Scientist: The target is protein CBG28086 from Caenorhabditis briggsae, with this sequence: MPPFTNSNPGNMPNEAPVDEIRNIEMTQEQEAALSDAIARVRRIIHITVESQAADEVKLHILRKCTLINDIFDEILEADRRDFFEAEEPRYNALIQDLQDDFRMNII
The starting antibody, VH then VL, is: VH: QVQLVQSGAEVKKPGASVKVSCKASGYRISAMFVHWVRQAPGQGLEWMGETFMGEDLTTYNEKFKGKATMTRDTSTSTAYMELSSLRSEDTAVYYCTINDNVRGGFDYWGQGTLVTVSS VL: DIVMTQTPLSLSVTPGQPASISCRSSQSSPVLQVLIEPEWYLQKPGQSPKLLIYKFSNRASGVPDRFSGSGSGTDFTLKISRVEAEDVGVYYCFQYGFTLSTFGQGTKLEIK

Folding the sequences together gives this model.
Amino acid sequence: MPPFTNSNPGNMPNEAPVDEIRNIEMTQEQEAALSDAIARVRRIIHITVESQAADEVKLHILRKCTLINDIFDEILEADRRDFFEAEEPRYNALIQDLQDDFRMNII
Amino acid sequence: QVQLVQSGAEVKKPGASVKVSCKASGYRISAMFVHWVRQAPGQGLEWMGETFMGEDLTTYNEKFKGKATMTRDTSTSTAYMELSSLRSEDTAVYYCTINDNVRGGFDYWGQGTLVTVSS
Amino acid sequence: DIVMTQTPLSLSVTPGQPASISCRSSQSSPVLQVLIEPEWYLQKPGQSPKLLIYKFSNRASGVPDRFSGSGSGTDFTLKISRVEAEDVGVYYCFQYGFTLSTFGQGTKLEIK
Repeated sequence: MPPFTNSNPGNMPNEAPVDEIRNIEMTQEQEAALSDAIARVRRIIHITVESQAADEVKLHILRKCTLINDIFDEILEADRRDFFEAEEPRYNALIQDLQDDFRMNII
Repeated sequence: QVQLVQSGAEVKKPGASVKVSCKASGYRISAMFVHWVRQAPGQGLEWMGETFMGEDLTTYNEKFKGKATMTRDTSTSTAYMELSSLRSEDTAVYYCTINDNVRGGFDYWGQGTLVTVSS
Repeated sequence: DIVMTQTPLSLSVTPGQPASISCRSSQSSPVLQVLIEPEWYLQKPGQSPKLLIYKFSNRASGVPDRFSGSGSGTDFTLKISRVEAEDVGVYYCFQYGFTLSTFGQGTKLEIK
């Protein structure tokens, strides 16, 4: 068996680098997606606060907004690609639920 | 390391306008909010409004609607605040500040820009 | 409109003694209180403000543990367990409430 540094073309294990445990920061695409999500939630907050809806309805909407904003804060603090990938489906599902409630109750 | 550097002091006559800049470096700009805070001589802090750097979303304190216009240029990581129809009461130090999360905490402040309005 | 009222407006404290500053929000709706996140800032003479406390009681990075924040509803308190000479300046409470963001009038702390 030739050593990995010999002339044998396959003797060196030249595998693609093993994905090491690294803090790989979010891509520009991930940052843009997060930015869009932040803006959508912020707009719902502004409209809800200024609406004529009953206090109970406003509380319902704003509590959901707060939960989602906590997730955004965690993503920003971590600034890790893998963390964003794990959380994006979660916050998108929560935003969809929020938007459905918002349309139904605030108009 | 986040840093906010503002444009230099301005001296203006009543009726003029001024545009103050705030250049951010060393952070993720498109997920951040830039806020403007005023401090008249010997007075306290007043929140004027915020601009989201990621897209066109600006919120004003009602007191400053029509007086202040807040904009951004994402290509240069720079926020702007323009004050129109200046009066002597607009003499103040104007700060930009930024929160590095969605829900608050102004961790980083610009050095302030003194705008003086005198005849 | 929301007003943040600080008490006292001026404090003179012997070094090593405690200090306490109170802040009260005038907002009248329990609904809007979910948006109000009280913060505390210190502005030392000739400097930009610096964050001390956010979200009621969390200390900002580098803030000594002699500073603590507490509160509920519309009432918030900043405490300094042992005042030091470097603590001189003007303290501002602030509510970060998106469209409702407002500073208090400030409390000047001096050493006597």
Everything here, structures and outcomes alike, is a computational prediction of binding, not an assay result. Residues are numbered sequentially along each chain. What does VH S30E + VH E55N + VL L32V + VL L35I do, with changes in CDR-H1, CDR-H2 and CDR-L1?

Colleague: Predicted binding is strongly reduced, so the starting design remains the incumbent. VH S30 hydrogen-bonds to the target's E31, and its backbone bonds to the target's S35; E30 keeps only a faint touch on S35. VH E55 forms a salt bridge with the target's R43, which N55 lacks. In VL, V32 loses the packing on the target's V49, and I35 keeps L62 but not I45. A likely factor is charge: E30 brings a negative side chain towards the target's acidic E31, while E55N removes one that paired with R43. The four substitutions can't be separated.

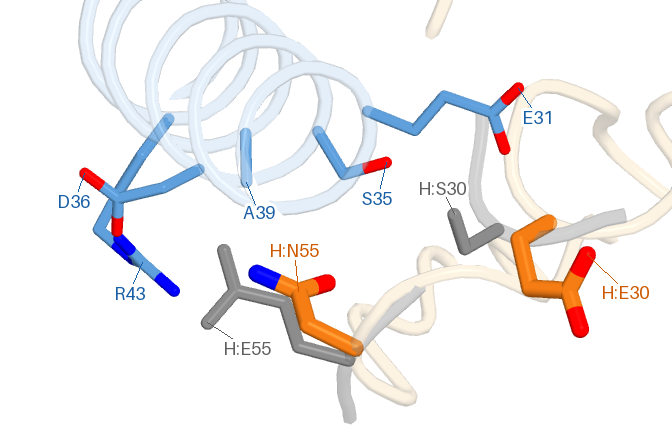
VH S30E and E55N near target residues E31, S35, D36, A39 and R43, with the old side chains in gray, the new ones in orange and the target in blue. Dashes in these pictures mark polar contacts in a single prediction; the text follows the consensus of the predictions, so the two can differ.

Scientist: Next is VH R28N + VH S30P + VH F52W + VL V31S, in CDR-H1, CDR-H2 and CDR-L1.

Colleague: This variant is expected to reduce affinity by a large margin, and the incumbent stays. VH R28 packs on the target's M26, E31 and D79 and forms a salt bridge with D79. N28 has only a hydrogen bond to E31. P30 keeps the backbone bond to S35 but loses the side-chain bond to E31, and W52 no longer packs on I38. VL S31 actually gains a hydrogen bond to the target's D55. The loss of R28's positive charge beside acidic residues probably matters, though its share of the drop is unknown.

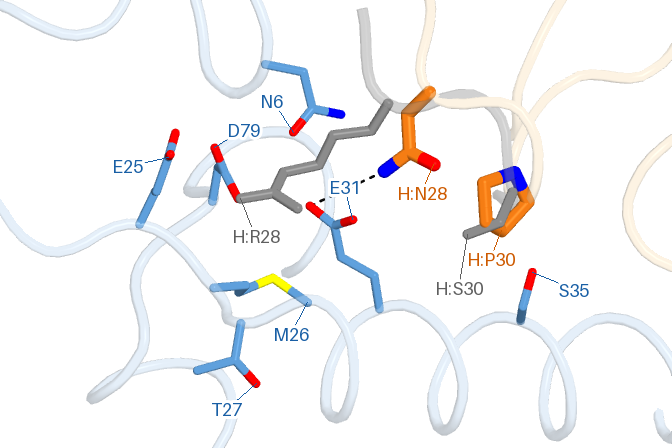
VH R28N and S30P, drawn with target residues N6, E25, M26, T27, E31, S35 and D79.

Scientist: What about a single substitution in CDR-H1, VH F33Y?

Colleague: Predicted binding is reduced, and the incumbent is unchanged. F33 packs on the target's I38 and R42; Y33 keeps R42 but loses I38. Elsewhere, the backbone bond from VH D56 to the target's R43 disappears, as does the packing of VL L32 on V49. The two side chains differ by one hydroxyl, so the inference is that this spot beside I38 prefers a fully apolar ring.

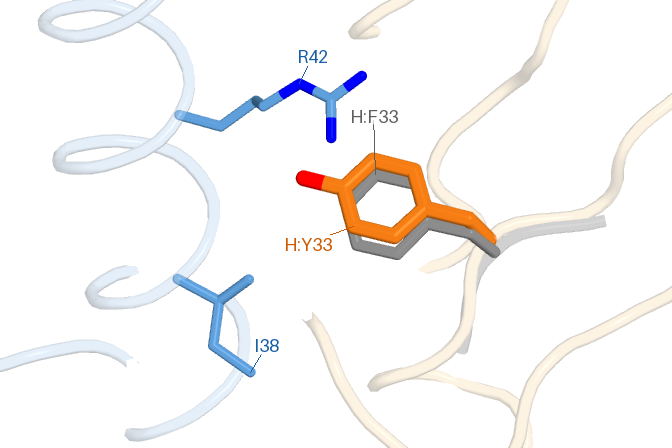
VH F33Y beside target residues I38 and R42.

Scientist: And VH F33L + VH F52I + VL P30D + VL L35D?

Colleague: Predicted binding falls sharply, and the incumbent holds. The model finds no reliable placement for this variant, so its new contacts can't be read. In the incumbent, VH F33 and F52 both pack on the target's I38, and VL L35 packs on I45 and L62, while VL P30 does little. One plausible contributor is L35D, which puts a negative charge where a greasy side chain met greasy residues.

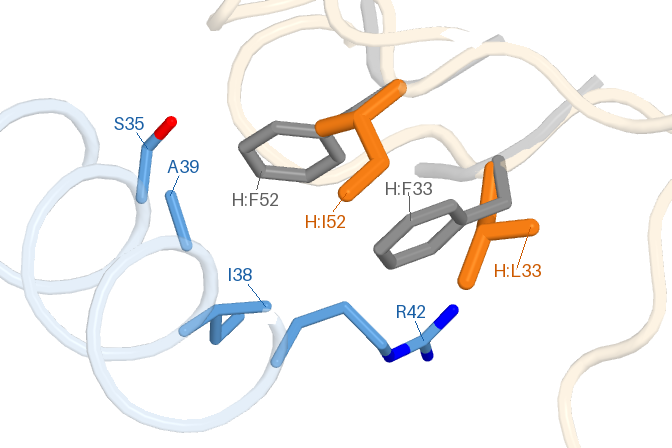
VH F33L and F52I, with the variant laid onto the earlier design's pose, near target residues S35, I38, A39 and R42.

Scientist: Back to position 33 alone: VH F33N?

Colleague: It is expected to reduce affinity, so the incumbent stays. N33 has lost the packing on the target's I38 and only grazes R42. VH F52 picks up contact with R42, but VH L57 lets go of A39, and the D56 backbone bond to R43 is lost again. Asparagine is smaller and polar, and it probably can't replace the apolar surface of phenylalanine.

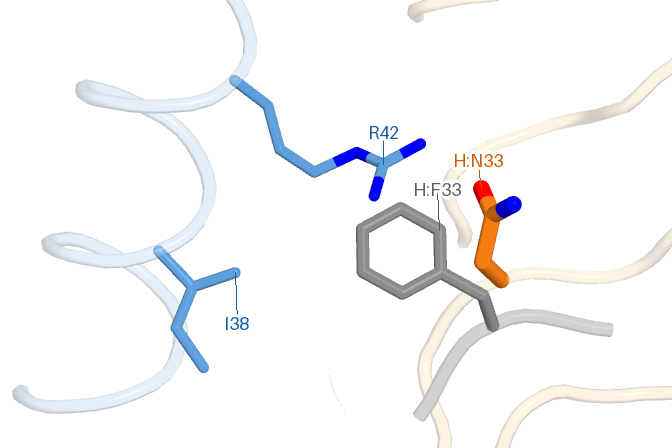
VH F33N beside target residues I38 and R42.

Scientist: Does a charge fare differently there, as in VH F33E?

Colleague: Predicted binding is reduced by a large margin, and the incumbent remains. E33 does form a salt bridge with the target's R42, and VH F52 now reaches R42 too. However, E33 loses I38, F52 loses S35, and VH R28 no longer packs on D79. The likely reading is that one new charge pair doesn't repay placing a charged group in a greasy spot.

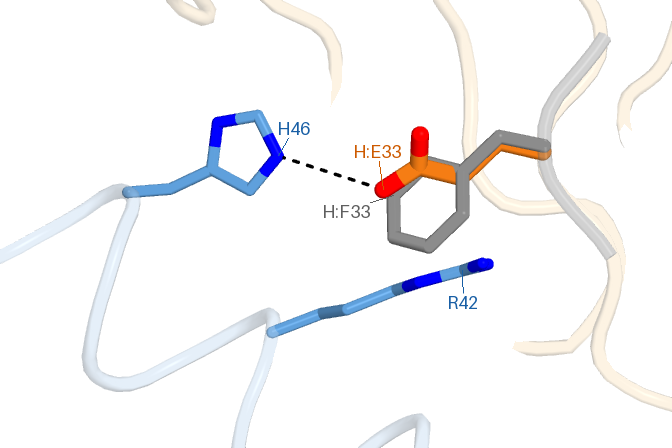
VH F33E, with the old binder laid onto the new pose, near target residues R42 and H46.

Scientist: Now CDR-H3, with VH V102I.

Colleague: Predicted binding is improved, and this variant becomes the incumbent. V102 packs on the target's I38, N69 and F72. I102 keeps I38 and N69, exchanges F72 for D73 and L76, and retains its backbone bond to D73 while losing the one to R42. VH R103 also gains packing on T66, although VH T59 loses H46. Isoleucine is slightly larger than valine and equally apolar, so it probably fills this part of the helical surface better.

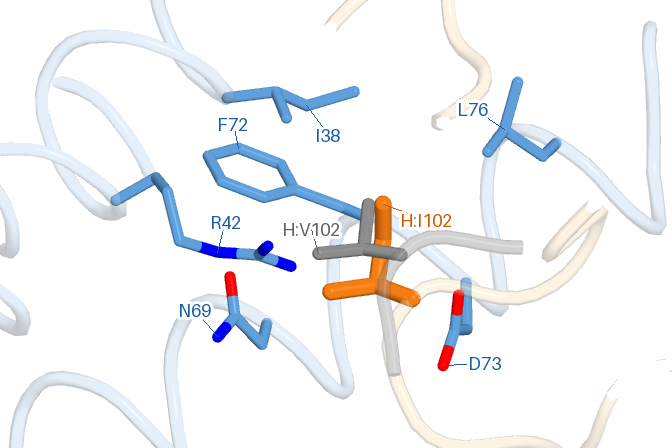
VH V102I among target residues I38, R42, N69, F72, D73 and L76.

Scientist: With I102 in place, what does VH E55L + VH D56E + VH R103H + VL T99Y do?

Colleague: This variant is expected to reduce affinity, so the V102I design stays the incumbent. VH L55 still packs on the target's A39 but can't make the salt bridge to R43. E56 loses the backbone bond to R43. H103 hydrogen-bonds to the target's D70, where R103 had a salt bridge. VL Y99, in CDR-L3, packs more firmly on H46 and V49 than T99 did. The loss of charge pairs at 55 and 103 is a reasonable explanation, but the group doesn't show which substitution costs most.

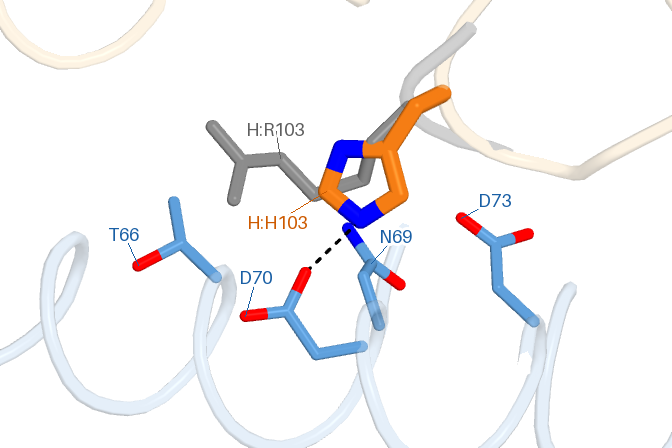
VH R103H near target residues T66, N69, D70 and D73.

Scientist: VL V31I, in CDR-L1?

Colleague: Predicted binding is essentially unchanged, and the incumbent is kept. V31 packs on the target's D55 and K58, and I31 adds L59. The extra contact is sensible for a larger apolar side chain, but it brings no predicted gain, and the contacts don't say why.

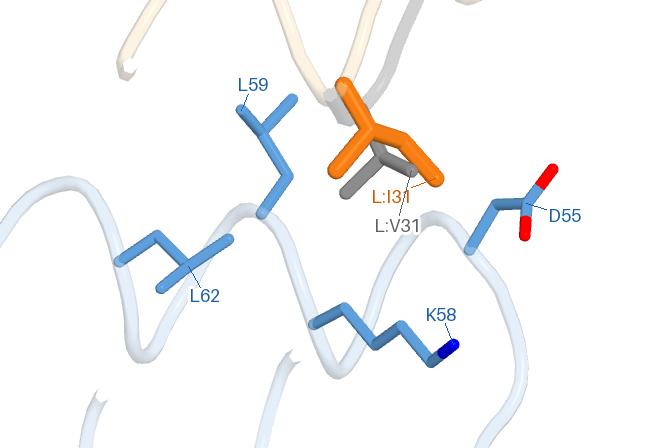
VL V31I near target residues D55, K58, L59 and L62.

Scientist: And VH A31L, in CDR-H1?

Colleague: No real change is predicted here either, so the incumbent stays. A31 makes only light contact with the target, whereas L31 packs on E31, L34, S35 and L76. VH Y27 gains a hydrogen bond to D79, and T59 gains one to H46. Against that, the backbone bonds from VH S30 to S35 and from R103 to D73 are lost. Gains and losses may simply offset each other.

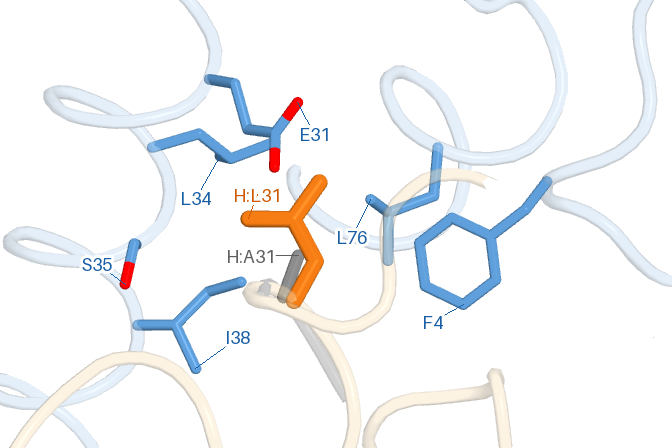
VH A31L near target residues F4, E31, L34, S35, I38 and L76.

Scientist: Next, VH D56W + VH T59L + VH D100W + VL F98V.

Colleague: Predicted binding is reduced, and the incumbent carries on. VH W56 only brushes the target's R43, without the backbone bond seen at D56. L59 packs on H46 better than T59 did, and VL V98 still packs on R42 and I45. VH W100 loses the faint touch D100 had on L76, and Y27 no longer packs on D79. The bulk of tryptophan at 56 may disturb the loop, but no substitution is isolated here.

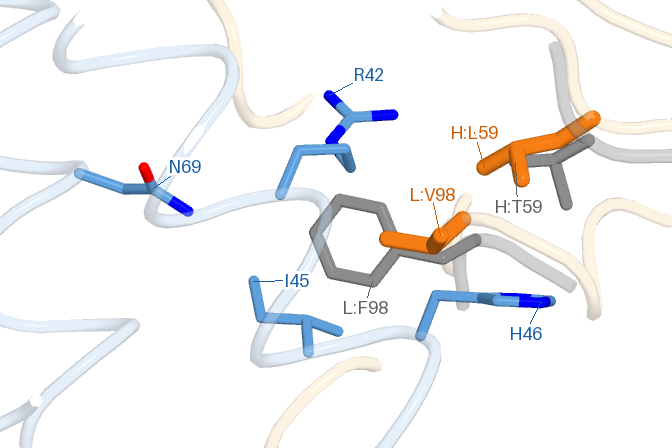
VH T59L and VL F98V near target residues R42, I45, H46 and N69.

Scientist: What of VH D100L, in CDR-H3?

Colleague: Predicted binding is about the same, so the incumbent stays. Both D100 and L100 make only marginal contact with the target's L76. Around them, VH T59 gains packing and a hydrogen bond at H46, and I102 trades D73 for F72. The side chain probably matters little because it sits at the margin of the interface.

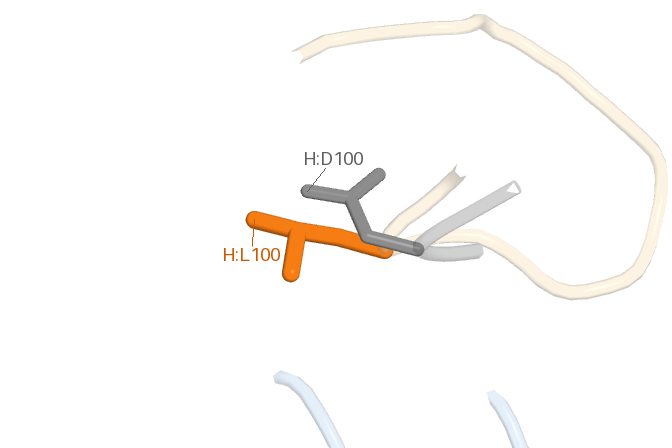
VH D100L, with no target residue close enough to be drawn.

Scientist: Then VH A31L + VH N101Y + VL V31I + VL F98G, which brings back two substitutions already seen alone.

Colleague: This variant is expected to enhance affinity, and it becomes the incumbent with all four changes. VH L31 packs on the target's E31, L34, S35, I38 and L76, and VL I31 again reaches L59 as well as D55 and K58. VH Y101 packs on D73, as N101 did. VL G98 gives up F98's packing on R42 and I45, and VH R103 loses N69 and its backbone bond to D73. The added apolar contact may help, but A31L and V31I each left predicted binding unchanged alone, and N101Y and F98G have no solo test. The gain belongs to the set.

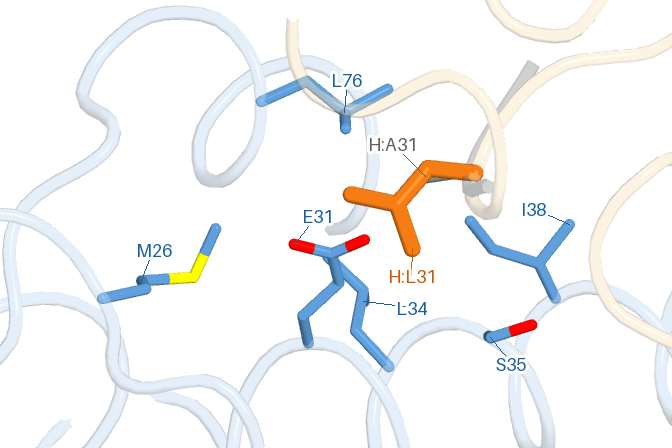
VH A31L near target residues M26, E31, L34, S35, I38 and L76.

Scientist: On that new incumbent, VH E50K + VH D56G + VL I31M + VL T99I?

Colleague: Predicted binding is strongly reduced, and the incumbent stays. No trustworthy pose emerges, so only the old contacts can guide us. VH E50 forms a salt bridge with the target's R42, D56 makes its backbone bond to R43, VL I31 packs on D55, K58 and L59, and VL T99 hydrogen-bonds to the target's E50. E50K would set a positive charge near R42, a likely source of repulsion, though the other three may contribute.

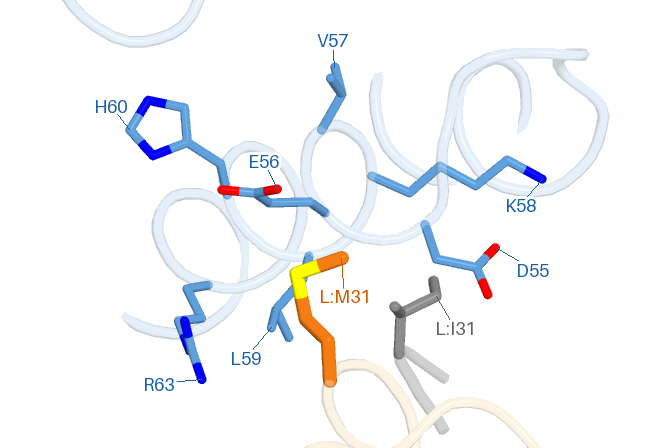
VL I31M, with the variant laid onto the earlier design's pose, near target residues D55, E56, V57, K58, L59, H60 and R63.

Scientist: And VH H35F + VH L57I + VH T59R + VH Y101F?

Colleague: It is expected to reduce affinity by a large margin, so the incumbent is retained. Locally, much survives: I57 keeps the packing on the target's A39, R42 and R43, R59 swaps a hydrogen bond to H46 for a salt bridge with E50, and F101 packs on D73 and L76. F35 loses a slight touch on R42. Elsewhere, VH I102 loses its backbone bond to R42 and its packing on D73, and VL V34 loses a backbone bond to T66. These contacts don't fully explain so large a drop.

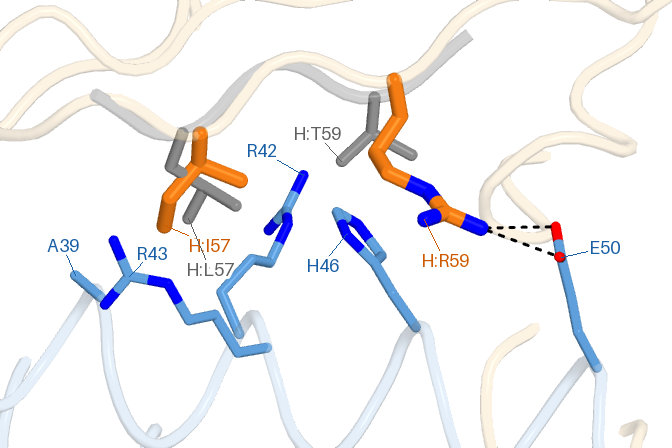
VH L57I and T59R near target residues A39, R42, R43, H46 and E50.

Scientist: So which design comes out best?

Colleague: The one carrying VH A31L + VH N101Y + VH V102I + VL V31I + VL F98G. Its predicted binding is strongly improved over the start. Its sequence is: VH: QVQLVQSGAEVKKPGASVKVSCKASGYRISLMFVHWVRQAPGQGLEWMGETFMGEDLTTYNEKFKGKATMTRDTSTSTAYMELSSLRSEDTAVYYCTINDYIRGGFDYWGQGTLVTVSS VL: DIVMTQTPLSLSVTPGQPASISCRSSQSSPILQVLIEPEWYLQKPGQSPKLLIYKFSNRASGVPDRFSGSGSGTDFTLKISRVEAEDVGVYYCFQYGGTLSTFGQGTKLEIK

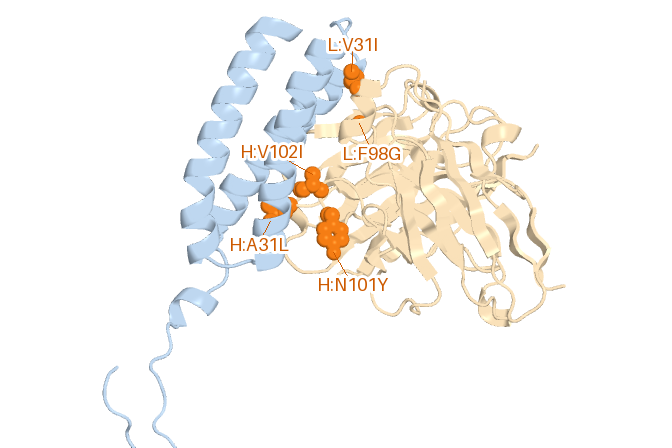
The whole final complex, with the target in pale blue, the binder in pale orange and the side chains that differ from the start as orange spheres.

Scientist: What does this target want from a binder?

Colleague: The predictions favor apolar side chains against its helices, framed by well-matched charges. VH 33 is the clearest case: phenylalanine packs on I38 and R42, and tyrosine, asparagine and glutamate each do worse alone. VH 102 favors isoleucine over valine. VH F52 and VL L35 also look worth keeping as large apolar residues, though their replacements were only tested in groups.

For charge, the models favor a positive VH R28 facing E31 and D79, R103 facing D70, and a negative E50 facing R42. Those lessons are tentative, since each comes from combined substitutions. Changes at VH 55 and 56 also appear only in weaker variants, again never alone.

There is freedom at VH 31, VH 100 and VL 31, where the single swaps to leucine, leucine and isoleucine are neutral. VL 98 tolerates glycine, at least within the improved set. What to avoid is polarity or charge at VH 33, even when it earns a new salt bridge, and, more cautiously, reversing a charge that already has a partner.